Client: The target is the bacterial UPF0434 protein EPN29_01445, possibly just one domain of it: MKVGPVLLVEDYDAEVISEELLEVLACPKCHTKVEFKEPDRLRCPQCKVVYPIVDGIPVMLIEAAKPE

My starting design is an 87-residue minibinder: SMLLRRILRTGLQMFRIQMKLAKKHPENQEDIEFDLKHAFDVGKEKVRKEVKSKKEARMQVNTLNENEAIMLRMVKKEIARAKKAMQ

The two are predicted to dock like this:
Amino acid sequence: MKVGPVLLVEDYDAEVISEELLEVLACPKCHTKVEFKEPDRLRCPQCKVVYPIVDGIPVMLIEAAKPE
Amino acid sequence: SMLLRRILRTGLQMFRIQMKLAKKHPENQEDIEFDLKHAFDVGKEKVRKEVKSKKEARMQVNTLNENEAIMLRMVKKEIARAKKAMQ
Repeated sequence: MKVGPVLLVEDYDAEVISEELLEVLACPKCHTKVEFKEPDRLRCPQCKVVYPIVDGIPVMLIEAAKPE
Repeated sequence: SMLLRRILRTGLQMFRIQMKLAKKHPENQEDIEFDLKHAFDVGKEKVRKEVKSKKEARMQVNTLNENEAIMLRMVKKEIARAKKAMQ
């Protein structure tokens, strides 16, 4: 069965980080790949910090880092 | 190719993100430029690993280099414009 356009609109989150985008996001401090942390953060496992996602925008800036 | 199209789509998405950050945070020029370059570097590595023909892989990497250069130039212009507006 094919999913229709109406269903996609109803189930769709306005701003979702795709797997492809996540593959290219890097921690500004150490350049290690970041992990998605629900609901709206990106985590650097090496630096033990999180970066916010604001209106679907990953804010990968050094001063945006917060401790886990 | 489907691979090249997916990589370019992701690169375009990163470009749009970095343009938005450049407008609001031009003082973070290094981080902004790095993230755009990194997205294309990841894509080029995928092409080198997954495309069997050396000739085709070289052509796809060249296409990625051309797009990266255009997008990076635009990000640099936006950073310069935003820094000037903050004077």

What is the site like?

Consultant: It is largely hydrophobic, with acidic residues alongside. The binder's first two helices and their connecting loop cover target L21, V24 and L25, and the stretch from I57 to E63. Every structure and binding change here is a computed prediction, not an observation. I compare each design with the incumbent, the best so far.

Client: Is N28Y worth pursuing for binding?

Consultant: No, it is predicted to bind worse. Binder N28, in the loop, rests against target L61 and hydrogen-bonds to E63. With tyrosine there is no reliable pose, so I can only infer that the ring is too bulky.

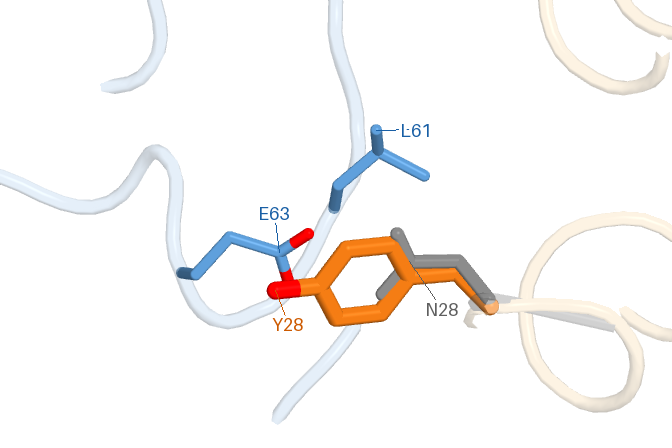
N28Y beside target L61 and E63, with the old side chain gray, the new one orange and target residues blue. Here and below, any dashes link polar atoms that lie close in one sampled model; the discussion ignores those that don't recur across predictions.

Client: Would I17L hurt how this binder sticks to the target?

Consultant: Yes, it's predicted to hurt. Binder I17, in the first helix, nestles against target L21 and P58, while the leucine version has no trustworthy placement. The two residues are equally large but branch differently, which suggests that shape matters here.

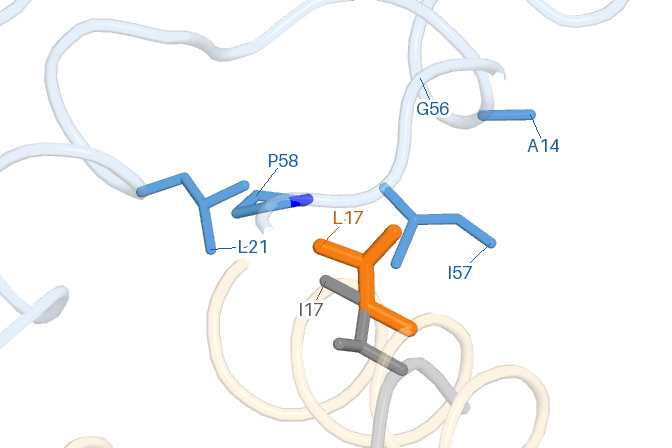
I17L near target L21, I57 and P58.

Client: M14Y/V42W: keep or toss, binding-wise?

Consultant: Toss; predicted binding worsens. Binder M14, in the first helix, touches target L21, V24 and L25, and binder V42, in the second, also meets V24. The new pose is uncertain. Large rings may crowd this patch, but I can't blame either change alone.

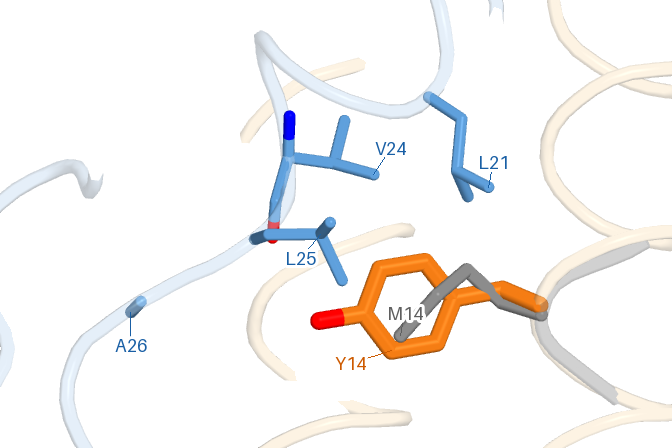
M14Y near target L21, V24, L25 and A26.

Client: Suppose A39E were introduced. What would happen to binding?

Consultant: It is expected to weaken. Binder A39, in the second helix, lies against target V24, and glutamate leaves the binder without a convincing fit. A longer, charged side chain probably suits that nonpolar contact poorly.

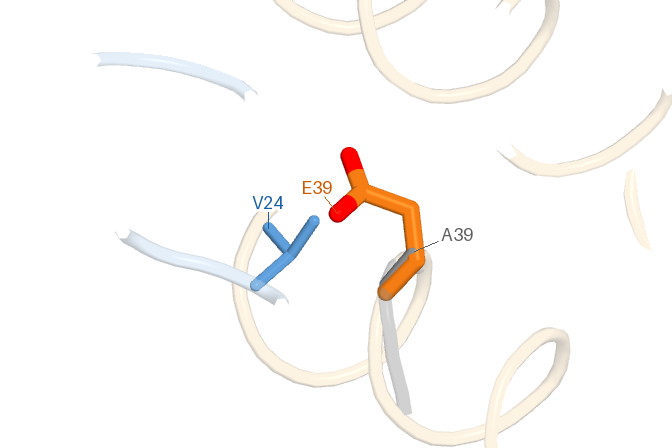
A39E beside target V24.

Client: Is N28D worth pursuing?

Consultant: Not for binding, which is predicted to stay about level. Binder D28 keeps the contact with target L61 and leans on E63, but trades the hydrogen bond for neighboring negative charges. Elsewhere, binder Q13 gains target Y12 and binder H38 gains target A26, perhaps compensating. The bond looks dispensable when size is preserved. The starting design remains the incumbent.

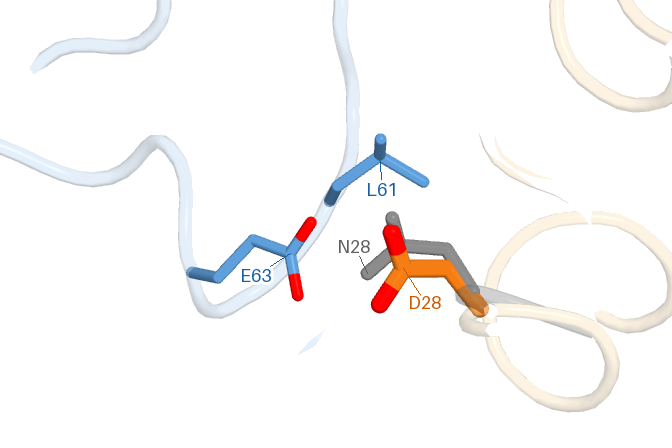
N28D beside target L61 and E63.

Client: Would L21F hurt?

Consultant: Yes, the prediction is weaker binding. The binder's L21, in the first helix, fits against target I57 and L61. Phenylalanine gives no dependable pose, possibly because a broad, rigid ring cannot sit where leucine does.

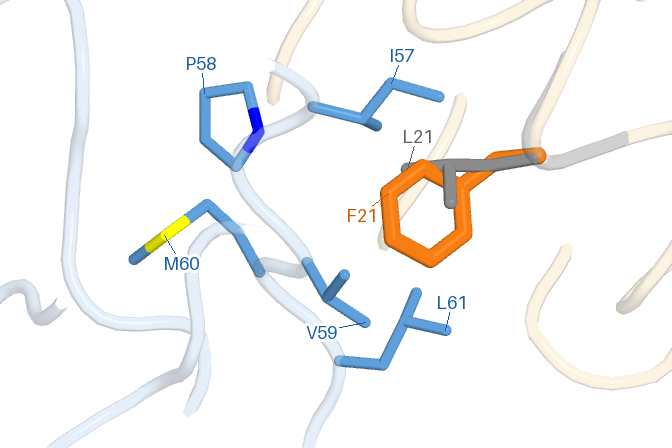
L21F near target I57, P58, V59, M60 and L61.

Client: Q13L/L21F: keep or toss?

Consultant: Toss; modelled binding drops. Binder Q13, also in the first helix, only grazes target S18 and L21, and the new contacts can't be read with confidence. Since L21F fares worse alone too, it is the likely cause, and Q13L does not rescue it.

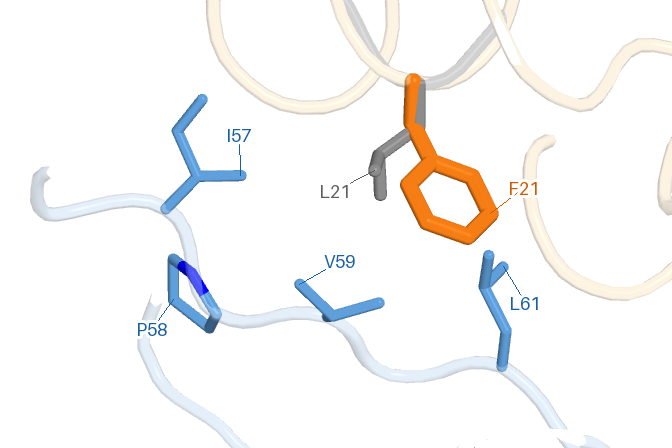
L21F, from Q13L/L21F, near target I57, P58, V59 and L61.

Client: Suppose I introduce Q13I/V61I. What happens?

Consultant: Binding is predicted to improve, making this the incumbent. Binder I13 packs against target Y12 and L21, where glutamine hardly engaged. Binder D31 also gains target L61, and binder H38 gains target A26. Binder position 61, in the third helix, has no lasting target contact before or after. Better hydrophobic packing at 13 is a plausible explanation, though the changes aren't separated.

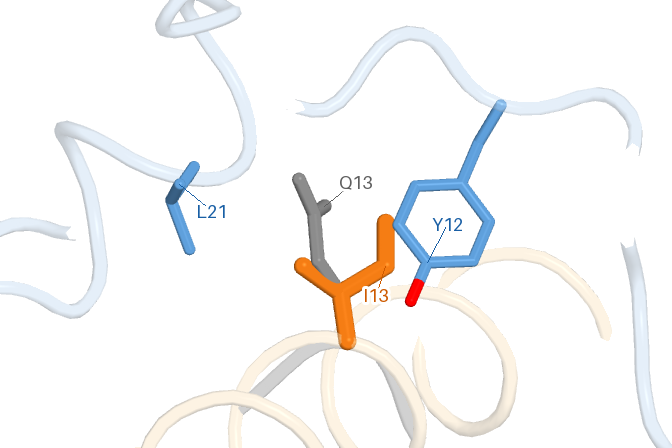
Q13I beside target Y12 and L21.

Client: Is S1F worth pursuing on that background?

Consultant: No, computed binding is worse. Binder S1, at the start of the chain, makes no regular contact with the target, yet the phenylalanine version has no reliable pose. The contacts don't explain this.

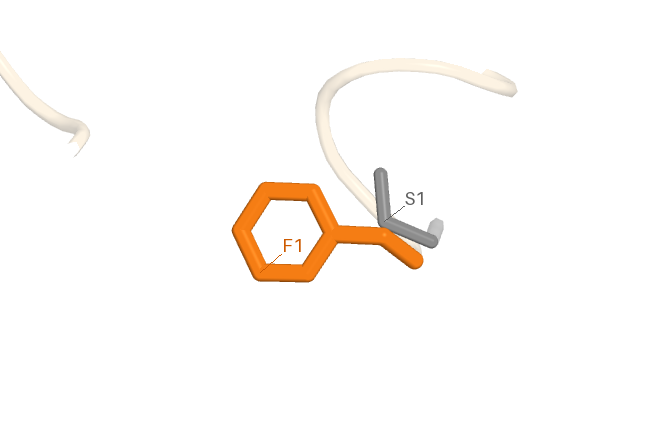
S1F, with no target residue close enough to draw.

Client: Would N28H hurt?

Consultant: Yes, it's expected to. Binder N28 still meets target L61 and E63 in the incumbent, but histidine leaves the arrangement in doubt. Histidine can hydrogen-bond too, so its larger ring is the more likely problem.

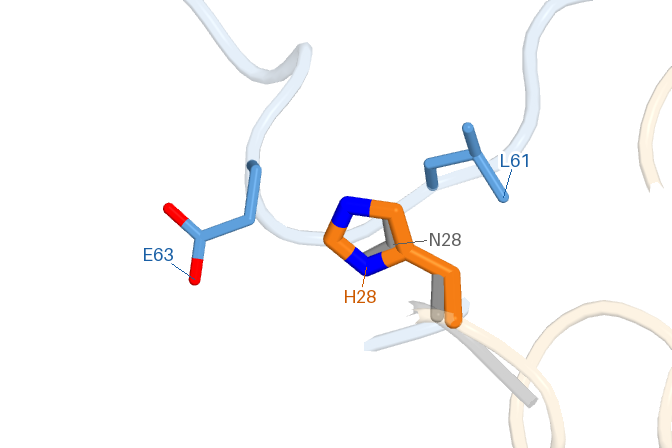
N28H beside target L61 and E63.

Client: R5S/I17A: keep or toss?

Consultant: Toss; predicted binding is far worse, with no credible placement. Binder R5, in the first helix, has no steady partner on the target, whereas alanine at 17 removes most of the side chain that meets target L21 and P58. I suspect that lost packing, although R5S could contribute.

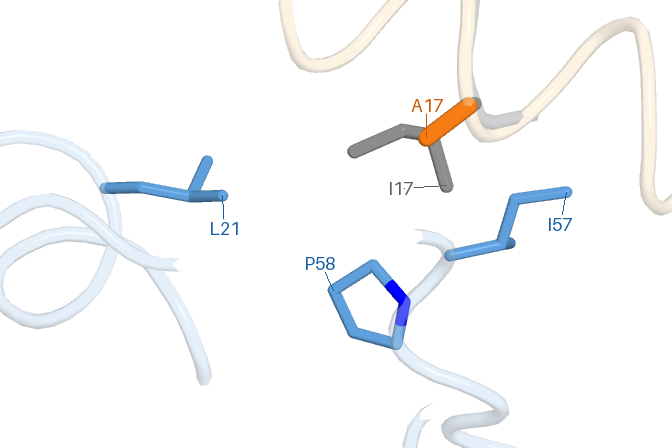
I17A near target L21, I57 and P58.

Client: Suppose D31I goes in. What would binding do?

Consultant: It is predicted to strengthen, so D31I joins the incumbent. Binder D31, in the second helix, touches target L61 and I62 and hydrogen-bonds to the I62 backbone, but sits near the similarly charged E63. Isoleucine gives up that bond and L61, keeps I62 and reaches P28. Binder H38 loses target A26. Nonpolar packing and relief from repulsion apparently outweigh the losses.

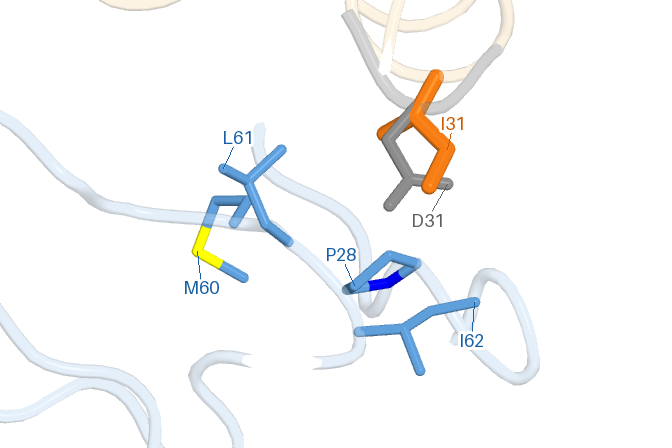
D31I near target P28, M60, L61 and I62.

Client: Is N28F worth pursuing?

Consultant: No, it is predicted to bind much worse. Phenylalanine cannot make binder N28's hydrogen bond to target E63, and no clear pose shows whether it keeps L61. With tyrosine and histidine also worse and aspartate tolerated, the position seems to need a compact residue.

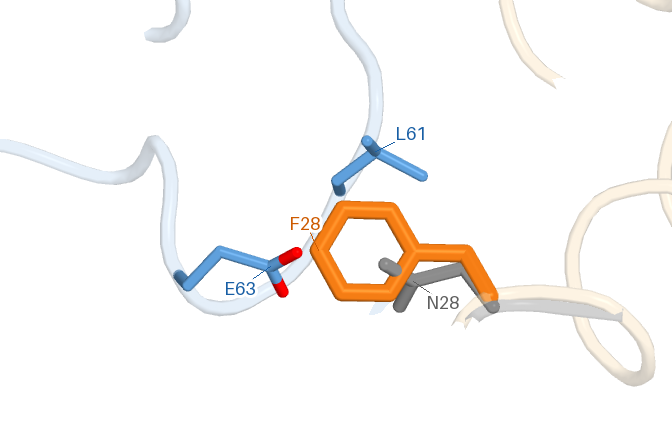
N28F beside target L61 and E63.

Client: Would I17V hurt?

Consultant: Yes, badly, according to the prediction. Valine branches like isoleucine but is a carbon shorter, and the binder's placement becomes uncertain. Binder position 17 may need isoleucine's full reach to meet both target L21 and P58.

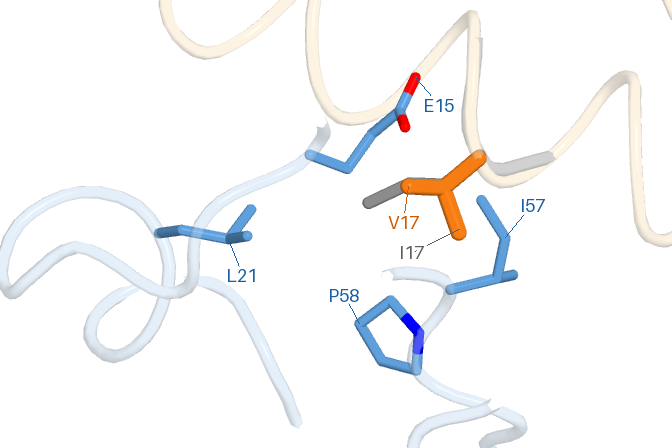
I17V near target E15, L21, I57 and P58.

Client: D35Q: keep or toss?

Consultant: Keep; predicted binding improves greatly, and this becomes the incumbent. Binder D35, in the second helix, merely brushes target M60, while Q35 hydrogen-bonds to the backbone of target A26. Binder F34 and H38 also settle against A26, although binder M14 loses target L21 and binder L21 loses target V59. Glutamine is longer and uncharged, and its amide can donate to a backbone carbonyl, which may anchor this helix to the target's loop.

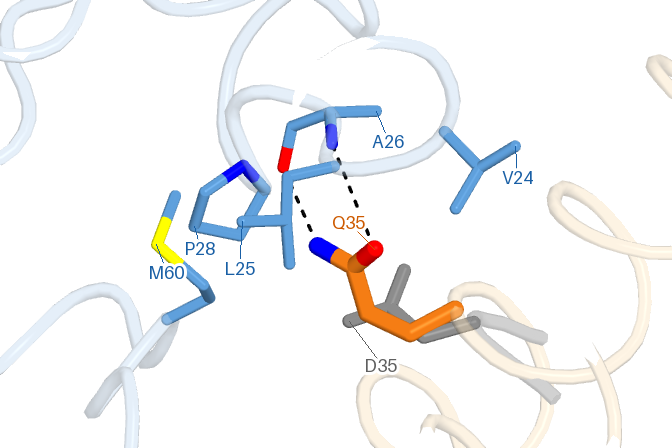
D35Q near target V24, L25, A26, P28 and M60.

Client: Suppose R6E/I17V were added. What then?

Consultant: Binding is expected to weaken. Binder R6, in the first helix, skims target E20, and glutamate has no steady contact there. Binder V17 holds target P58 but loses L21. Binder R9 gains a salt bridge to target E20 and binder M14 regains target L21, evidently without making up the difference. This fits the earlier valine result, though R6E's share is unknown.

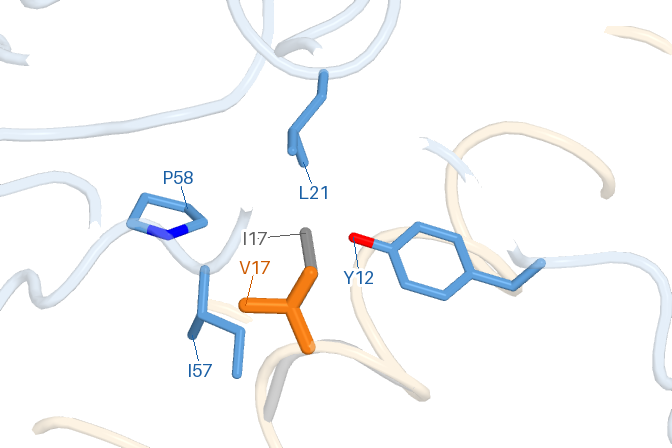
I17V, from R6E/I17V, near target Y12, L21, I57 and P58.

Client: Is E27R worth pursuing?

Consultant: Not for binding; the prediction is essentially unchanged. Binder E27, in the loop, lies near the negative charge of target E63. Arginine removes that pairing but finds no stable partner, so the repulsion probably costs little. The incumbent keeps E27.

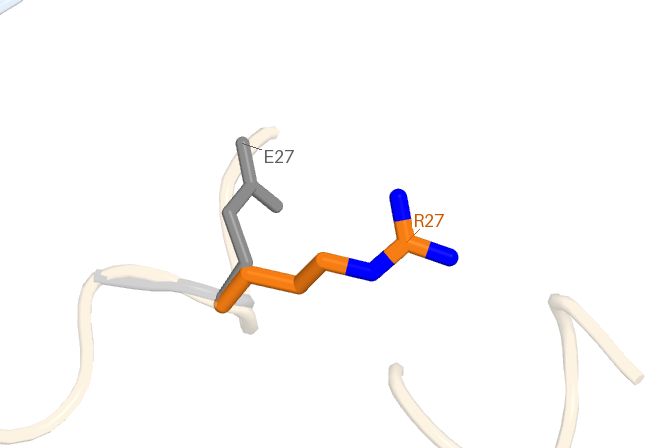
E27R, with no target residue close enough to draw.

Client: Would I13L hurt?

Consultant: No, I expect no real effect. In the incumbent, binder I13 rests on target L21, whereas leucine rests on target Y12. One hydrophobic contact seems to substitute for another, and I13 stays.

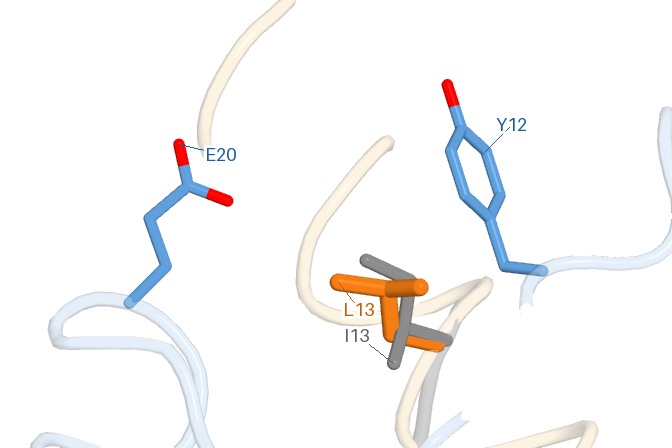
I13L near target Y12 and E20.

Client: R16K: keep or toss?

Consultant: Either, as predicted binding is about the same. Binder R16, in the first helix, has no consistent target contact. Lysine keeps the positive charge and only grazes target E10 and Y12, with the pose shifting. The incumbent stands.

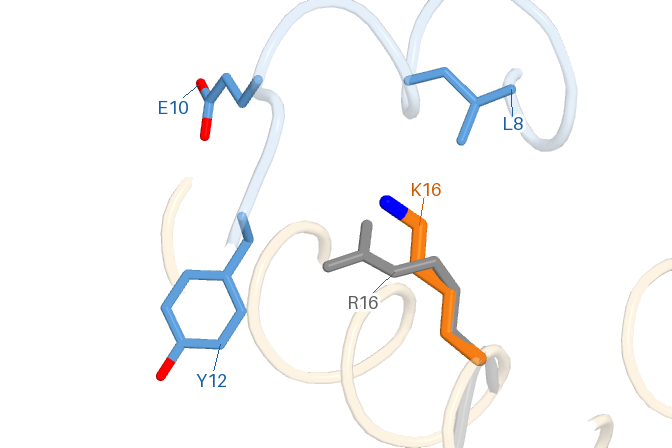
R16K near target L8, E10 and Y12.

Client: Which design is best overall?

Consultant: The one carrying Q13I/D31I/D35Q/V61I. It is predicted to bind far better than the start, with a confidently modelled interface: SMLLRRILRTGLIMFRIQMKLAKKHPENQEIIEFQLKHAFDVGKEKVRKEVKSKKEARMQINTLNENEAIMLRMVKKEIARAKKAMQ

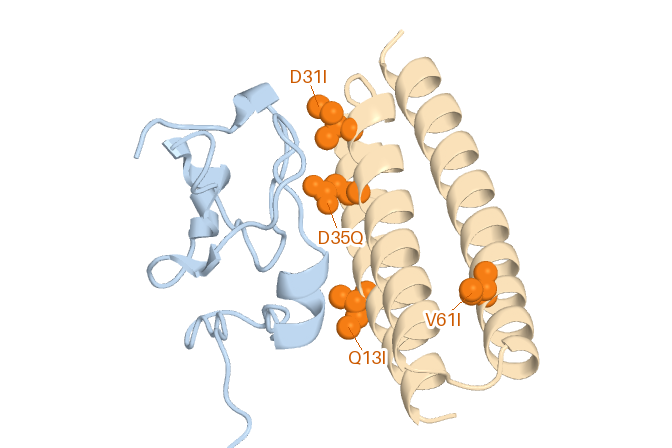
The whole final complex, with the target pale blue, the binder pale orange and side chains that differ from the start as orange spheres.

Client: So what does this target want from a binder?

Consultant: The predictions favor closely fitted aliphatic side chains over its hydrophobic surface. On the binder's first helix, that means isoleucine at 17 against target L21 and P58, leucine at 21 against target I57, and isoleucine or leucine at 13. Binder T10, M14, H38, A39 and V42 surround target V24.

On the second helix, they favor hydrophobic isoleucine at 31 against target P28 and I62, and neutral glutamine at 35 bonding to the target's A26 backbone, both in place of aspartate. Binder loop position 28 does best with a compact polar residue beside target L61 and E63.

They argue against rings at binder 21 or 28, or at 14 and 42 together, against shortening or rebranching 17, and against glutamate at 39. Phenylalanine at 1 also fares worse, for no evident reason, while the changes at 16 and 27 offer no predicted gain.